Supplementary Note: Computed substitutions in a nanobody directed at a nuclear transport factor 2 family protein from Burkholderiaceae

The target was a nuclear transport factor 2 family protein from Burkholderiaceae, and the binder was a nanobody.

Target sequence: MQTNTTVVQTFYDSLATGDLAKALSCLDENIEWITMWDYRANGRGPDAVAEGVLKPFVTDWKQAALVPDRFVAQDDSVISLGRFDLVHAVTGKRAVGRYAHAWTVKGGRIVRFEQFIDTLAVKNASH

Starting nanobody, numbered sequentially like the target: EVQLVESGGGLVQAGGSLRLSCVASGIDDKRLILAWYRQPPGNERDWVATITLRFGHPADSVKGRFTVSRDNAKNTLYLQMNSLEPEDTATYYCWDFYYRIWGQGTLVTVSS

A model of the two together, with the target as the first chain:
């Protein structure tokens, strides 16, 4: 059983369905969450992720799909590649593109996340 | 301080309907993200539905039968449950995303 990839998949599935309690439960208490876009965690831990990233993101985007289509895993590292398809709640504009996510999983918990994303597509849809 | 209080549970016959309420108090941010979960007797807690400011997301298992809604003026989350089945018997909990707190639950029993 691929435990590290399964942990990451659970996080994606939980977000996609809206089970935010399950999604947050995947995160280590000291998780480091590094983003390329403007939504960022101010500090470590699930509280910082929820407040700085997930809450503002869910508020701004009325339709949001982040769909992984490829995983590459070795040791503690899981890389997911995928696409995003977002509709902004205020402007009504659509942002479509690809992302890469670098996950680090230890002890069945996500300890680090780093995002690489087309920030121009997201920014253009926000204005 | 910040509290969630569920109500509206009870005994209902299969095929019937119930409307659950969750009142959030002590919260001054009207952009709450709230969810319903349920715990069937002897089982783990399952996600039922989440609502953001703009729209609701029911779980697939209850889609078409349950509708989540909110009244921002009353800081209240609702779960309208239709076509209830005995398998819907559970304690239903309200959960707040921002404060990560649970209500105490309201019991729903569906008899055949």
């Amino acid at each position: 059983m691929q435990t590290n990839t399964t942990v990451v998949q659970t996080f994606y599935d939980s977000l996609a369905t809206g089970d935010l309690a399950k999604a947050l439960s995947c995160l280590d208490e000291n998780i480091e969450w590094i983003t390329m876009w403007d939504y960022r965690a101010n500090g470590r831990g699930p509280d910082a992720v929820a407040e700085g990233v997930l809450k503002p993101f869910v508020t701004d985007w009325k339709q949001a799909a982040l769909v992984p289509d490829r995983f590459v895993a070795q040791d503690d590292s899981v890389i997911s590649l995928g696409r995003f398809d977002l509709v902004h709640a205020v402007t009504g504009k659509r942002a479509v593109g690809r992302y890469a996510h670098a996950w680090t999983v230890k002890g069945g918990r996500i300890v680090r996340f780093e995002q690489f994303i087309d920030t121009l597509a997201v920014k253009n849809a926000s204005h | 301080e910040v509290q969630l209080v569920e109500s509206g549970g009870g005994l209902v016959q299969a095929g019937g309907s119930l409307r659950l309420s969750c009142v959030a108090s002590g919260i001054d941010d009207k952009r709450l993200i709230l969810a319903w979960y349920r715990q069937p007797p002897g089982n783990e807690r399952d996600w039922v539905a989440t609502i953001t400011l703009r729209f609701g997301h029911p779980a697939d298992s209850v889609k078409g039968r349950f509708t989540v809604s909110r009244d921002n003026a009353k800081n209240t989350l609702y779960l309208q449950m239709n076509s209830l089945e005995p398998e819907d018997t559970a304690t239903y909990y309200c959960w707040d995303f921002y404060y990560r707190i649970w209500g105490q639950g309201t019991l729903v029993t569906v008899s055949s």

Every structure and outcome described here was computed, and none has been checked by experiment.

The first mutant carried Tyr98Gln, in CDR3 of the nanobody. Predicted affinity increased, and the substitution was kept in the working design. Tyr98 had rested against the target's Glu51, whereas Gln98 made only light contact with the target's Asp47, Glu51 and Lys55. The contacts themselves became weaker, so they do not account for the gain; a polar side chain may simply suit these charged neighbors better than a large aromatic ring.

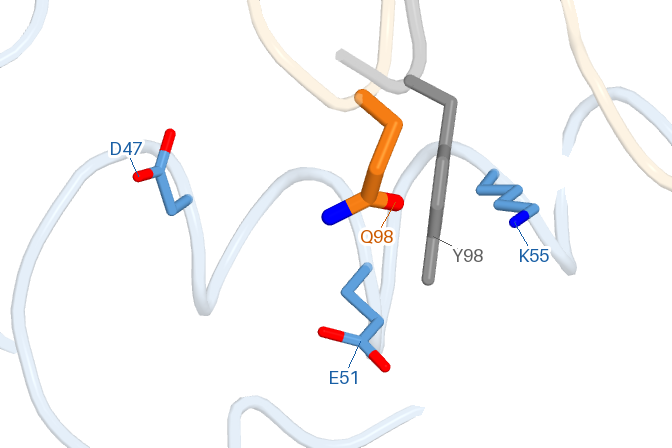
Close-up of Tyr98Gln with target residues Asp47, Glu51 and Lys55; the old side chain is gray, the new one orange and the target's residues blue. Here and below, any dashes link polar atoms that lie close in one sampled model; a bond that most other predictions lack is treated as absent in the text.

Next came Ile33Tyr, in CDR1. Predicted affinity decreased greatly, so Ile33 stayed. In the working design this residue touched the target's Leu20, Lys55 and Val58 lightly. The model could not place the tyrosine mutant reliably, so its contacts cannot be read. One inference is that the larger, more polar side chain was poorly tolerated where a compact aliphatic one had been.

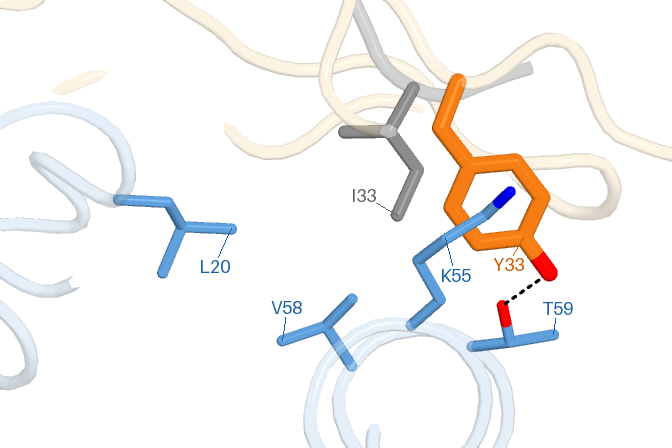
Close-up of Ile33Tyr with target residues Leu20, Lys55, Val58 and Thr59.

Two CDR1 substitutions were then made together, Asp29Ile and Arg31Asp. The double mutant showed an increase in predicted affinity, and both changes entered the working design. Asp29 had formed a salt bridge with the target's Lys55, which Ile29 gave up without settling on any other target residue. Arg31 had only brushed Lys55 and Thr59 of the target; Asp31 instead made a hydrogen bond to Lys55 through its own backbone. Elsewhere, the nanobody's Arg54 gained a salt bridge with the target's Asp60. Removing a positive charge from beside Lys55 may have helped, but the two substitutions were never separated, so neither can be credited alone.

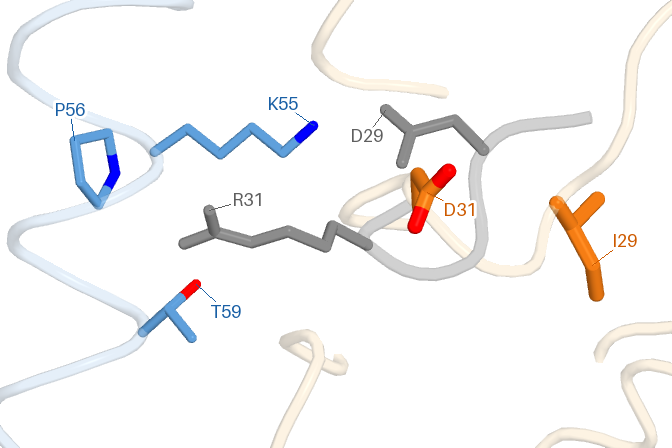
Close-up of Arg31Asp and Asp29Ile with target residues Lys55, Pro56 and Thr59.

In the following mutant, Gln98Phe returned an aromatic ring to CDR3 position 98. This brought a large decrease in predicted affinity, and Gln98 was retained. Its light contacts with the target's Asp47, Glu51 and Lys55 were replaced by firmer packing of Phe98 against Glu51 alone. A nonpolar ring has little to offer an acidic side chain, which may be part of the reason, although the contacts do not explain so large a drop.

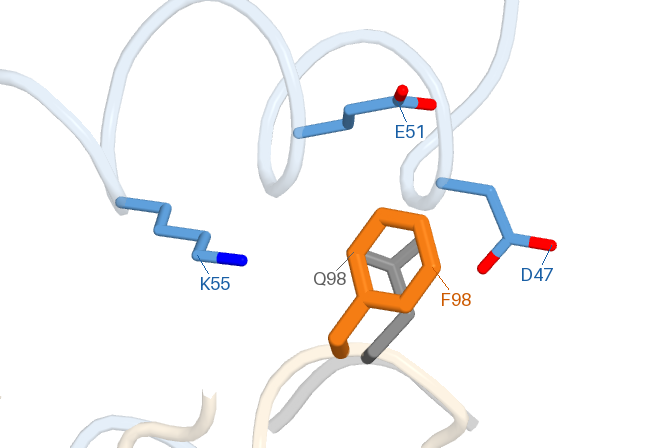
Close-up of Gln98Phe with target residues Asp47, Glu51 and Lys55.

Ile33Tyr was examined again, now alongside Ile29, Asp31 and Gln98. Predicted affinity again fell by a large margin, and the working design was unchanged. Here the mutant could be modeled: where Ile33 had rested on the target's Lys55, Tyr33 packed against Lys55 and Val58 and hydrogen-bonded to the backbone of Lys55 and to Thr59. Against these gains, the nanobody's Leu53 lost its packing on Thr59. The added bulk may have disturbed neighboring contacts, but the new hydrogen bonds clearly did not compensate in the prediction.

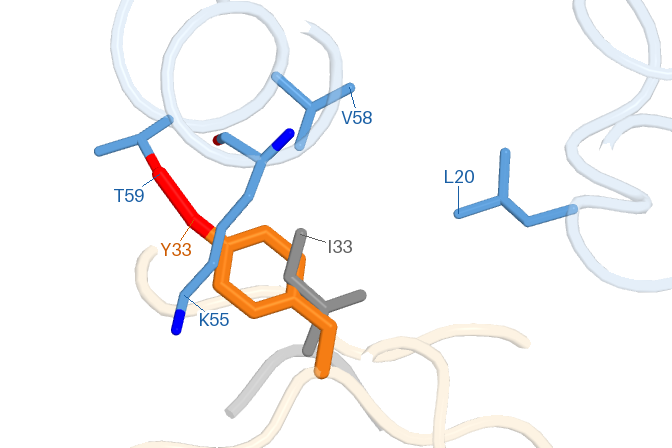
Close-up of Ile33Tyr with target residues Leu20, Lys55, Val58 and Thr59.

Arg54Phe altered CDR2. Predicted affinity decreased greatly, and Arg54 was kept. The arginine had joined three interactions: a salt bridge with the target's Asp60, a hydrogen bond to the backbone of Thr59, and packing against Thr59 and Val90. Phe54 kept only nonpolar contact, with Thr59 and Ala89. The likeliest reason is the loss of positive charge opposite Asp60, since phenylalanine cannot form a salt bridge.

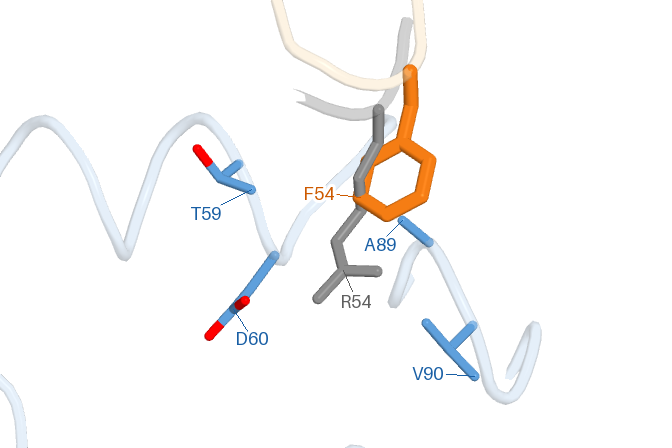
Close-up of Arg54Phe with target residues Thr59, Asp60, Ala89 and Val90.

At the same CDR2 position, Arg54Lys preserved the positive charge. Predicted affinity still decreased, though less severely than with phenylalanine, and the substitution was not adopted. Lys54 made only slight contact with the target's Thr59 and Val90, and both the salt bridge with Asp60 and the hydrogen bond to the Thr59 backbone were gone. Charge alone therefore seemed insufficient; arginine's larger, flatter head group may be better able to serve several partners at once.

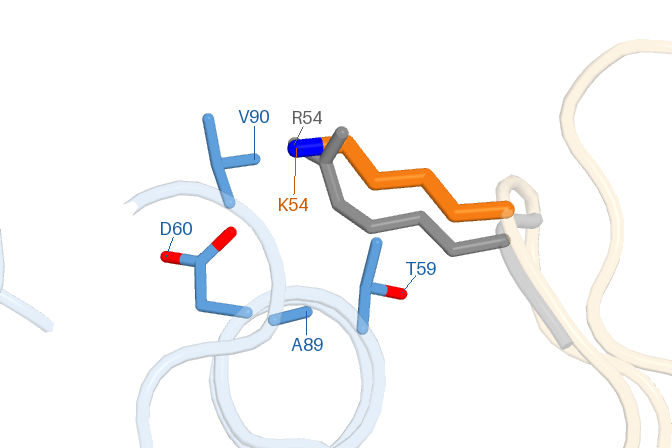
Close-up of Arg54Lys with target residues Thr59, Asp60, Ala89 and Val90.

Trp95Phe, in CDR3, exchanged one aromatic residue for a smaller one. The result was a large decrease in predicted affinity, and Trp95 remained. The tryptophan had packed against the target's Leu20, Ala21 and Leu24, a nonpolar patch. No reliable placement was obtained for the phenylalanine mutant, so the contacts it might make are unknown. A plausible reading is that the smaller ring covered too little of this patch.

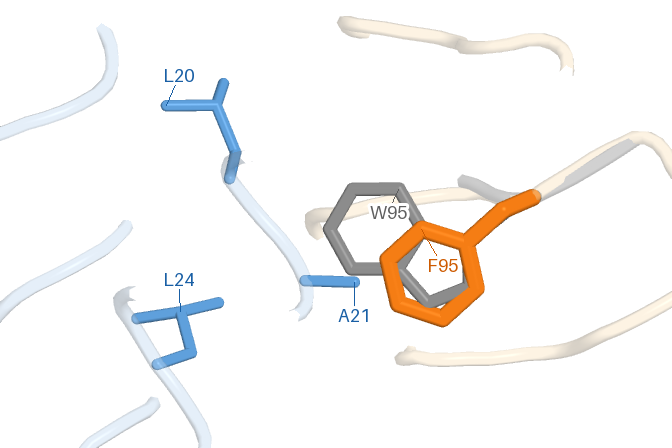
Close-up of Trp95Phe, with the variant laid onto the earlier design's pose, and target residues Leu20, Ala21 and Leu24.

The mutant after that carried Phe97Met, also in CDR3. Predicted affinity increased greatly, and Met97 joined Ile29, Asp31 and Gln98 in the working design. Phe97 had packed against the target's Leu20, Leu24, Ala50, Leu54 and Lys55, and Met97 packed against the same five residues. The contact pattern thus does not explain the improvement. Methionine is nonpolar but more flexible than phenylalanine, and may have fitted this largely aliphatic surface more closely.

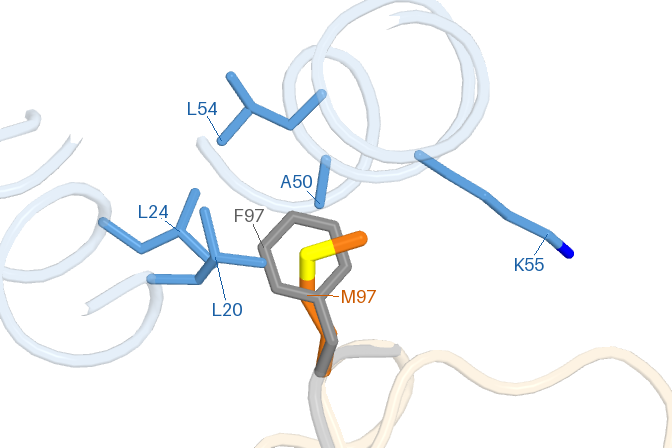
Close-up of Phe97Met with target residues Leu20, Leu24, Ala50, Leu54 and Lys55.

With Met97 in place, Gln98Phe was made once more. Predicted affinity was essentially unchanged, and the working design kept Gln98. Light contact with the target's Asp47 and Glu51 gave way to packing on Glu51, much as it had when residue 97 was phenylalanine. Since similar contacts accompanied a large loss before and none here, the effect of Phe98 appeared to depend on its surroundings, possibly on the neighboring residue 97.

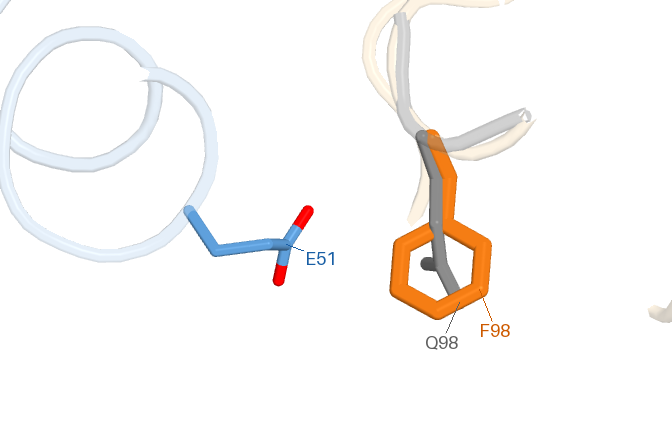
Close-up of Gln98Phe with target residue Glu51.

Ile33Tyr was also placed in the Met97 background. A large decrease in predicted affinity followed, and Ile33 was retained. Both side chains packed against the target's Lys55 and Val58, and Tyr33 added a hydrogen bond to Thr59. As the listed contacts only improved, they offer no explanation; a cost of fitting the larger, polar side chain remains an inference.

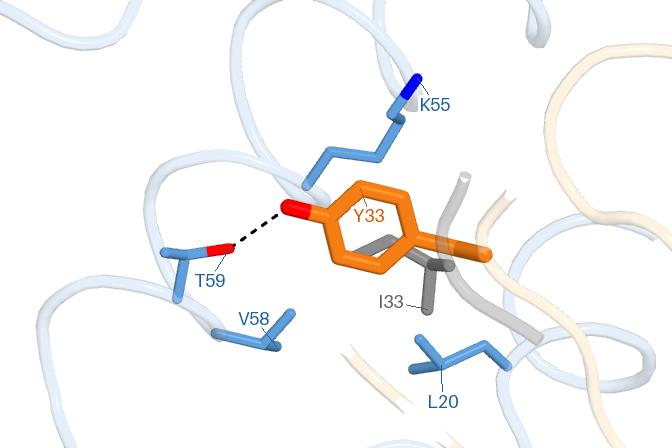
Close-up of Ile33Tyr with target residues Leu20, Lys55, Val58 and Thr59.

A double mutant combined Arg54Phe in CDR2 with Gln98Phe in CDR3. Its predicted affinity was far lower than that of the working design, and neither change was kept. Phe54 packed on the target's Thr59 but lost the salt bridge with Asp60, the hydrogen bond to the Thr59 backbone and the contact with Val90. Phe98 packed on Glu51, and the nanobody's Thr52 lost its contact with Thr59. Because Gln98Phe alone had been neutral in this background, the loss probably came mainly from position 54, where the charge was removed.

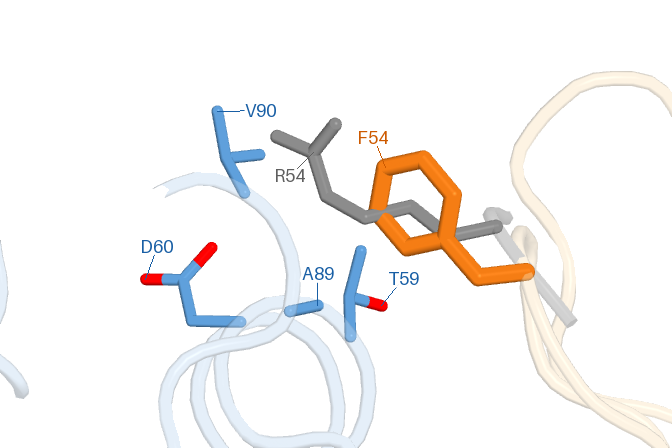
Close-up of Arg54Phe with target residues Thr59, Asp60, Ala89 and Val90.

Ile33Tyr and Gln98Phe were paired next. Predicted affinity dropped greatly, leaving the working design as it was. Tyr33 packed on the target's Lys55 and Val58 and hydrogen-bonded to Thr59 and to the backbone of Lys55, while Phe98 packed on Glu51. Meanwhile the nanobody's unchanged Arg54 lost its salt bridge with Asp60 and its packing on Val90. Each single substitution had been tested in this background, and only Ile33Tyr had been harmful, so it is the likelier source of the loss.

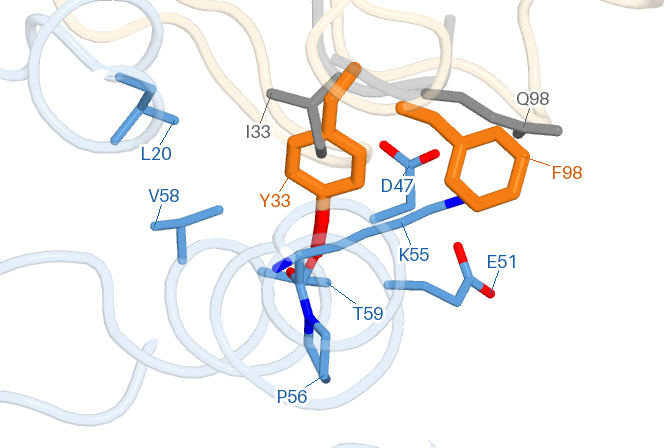
Close-up of Ile33Tyr and Gln98Phe with target residues Leu20, Asp47, Glu51, Lys55, Pro56, Val58 and Thr59.

Another pair joined Ile33Tyr with Arg54Phe. Predicted affinity was again much reduced, and both original residues stayed. Tyr33 packed on the target's Leu20 and Val58 but no longer on Lys55. Phe54 reached Thr59, Ala89 and Val90 without the polar interactions of Arg54. The nanobody's Gln98 gained a hydrogen bond to Lys55, which did not offset the loss. The pair does not show how much each substitution contributed.

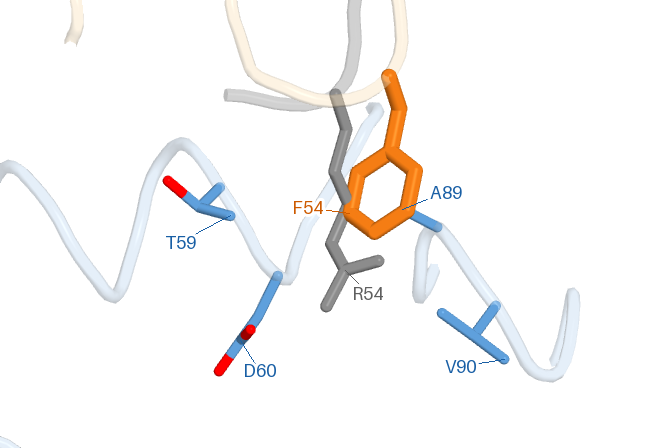
Close-up of Arg54Phe with target residues Thr59, Asp60, Ala89 and Val90.

Ile33Tyr was then combined with His57Ile, in CDR2. This mutant had a greatly decreased predicted affinity and was set aside. Tyr33 packed on the target's Lys55 and Val58, with hydrogen bonds to Thr59 and the Lys55 backbone. Neither His57 nor Ile57 held a lasting contact with the target. Ile33Tyr alone had caused a comparable loss, so the result says little about position 57.

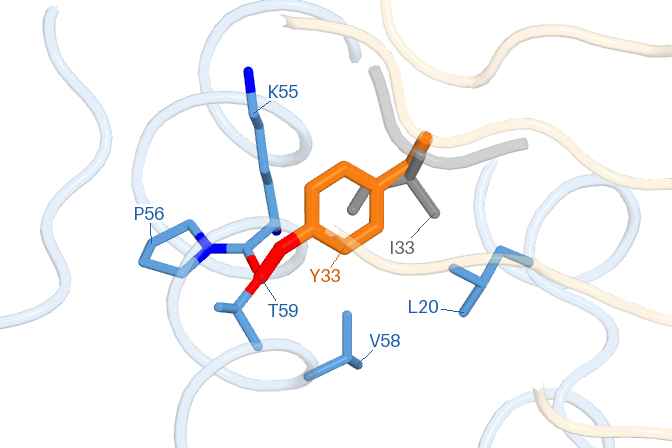
Close-up of Ile33Tyr with target residues Leu20, Lys55, Pro56, Val58 and Thr59.

Arg54Phe was made by itself in the Met97 background. Predicted affinity decreased greatly, and Arg54 was retained. Phe54 packed only on the target's Thr59, losing the salt bridge with Asp60, the hydrogen bond to the Thr59 backbone and the contact with Val90; the nanobody's Thr52 also lost its packing on Thr59. With no second substitution present, the loss belonged to this change, in keeping with a need for arginine's charge and polarity.

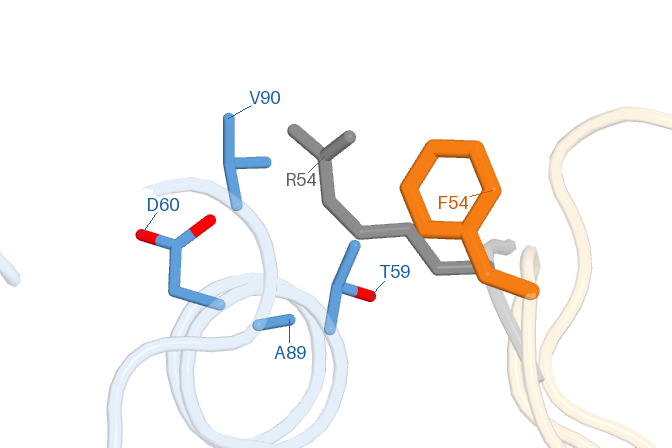
Close-up of Arg54Phe with target residues Thr59, Asp60, Ala89 and Val90.

The best design overall was therefore the one carrying Asp29Ile, Arg31Asp, Phe97Met and Tyr98Gln. Its predicted affinity was far higher than that of the starting nanobody, and its interface was modeled with confidence.

Final nanobody: EVQLVESGGGLVQAGGSLRLSCVASGIDIKDLILAWYRQPPGNERDWVATITLRFGHPADSVKGRFTVSRDNAKNTLYLQMNSLEPEDTATYYCWDMQYRIWGQGTLVTVSS

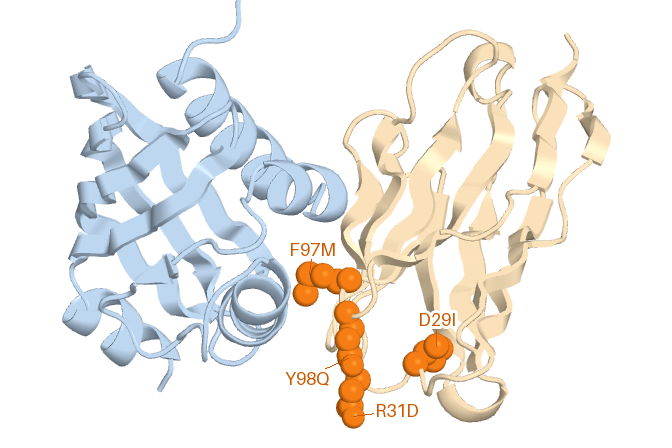
The whole final complex, with the target pale blue, the binder pale orange and the side chains that differ from the start shown as orange spheres.

Taken together, the predictions favor a binder that sets nonpolar CDR3 side chains against the target's Leu20, Ala21, Leu24, Ala50 and Leu54. Position 95 calls for tryptophan rather than phenylalanine, and position 97 for flexible, nonpolar methionine. Position 33 favors compact, aliphatic isoleucine beside Lys55 and Val58; tyrosine there was unfavorable in every background, even when it added hydrogen bonds. Position 54 needs arginine, to engage Asp60 and the Thr59 backbone together; lysine was a poorer substitute, and phenylalanine is best avoided. At position 98, glutamine was preferred to the original tyrosine, while phenylalanine ranged from harmful to neutral depending on the background. Isoleucine at 29 and aspartate at 31 were favorable as a pair, with their separate effects unknown. The model also shows Tyr37 hydrogen-bonding to Asp19 and Arg100 forming a salt bridge with Asp47. These contacts look worth preserving, but neither position was varied.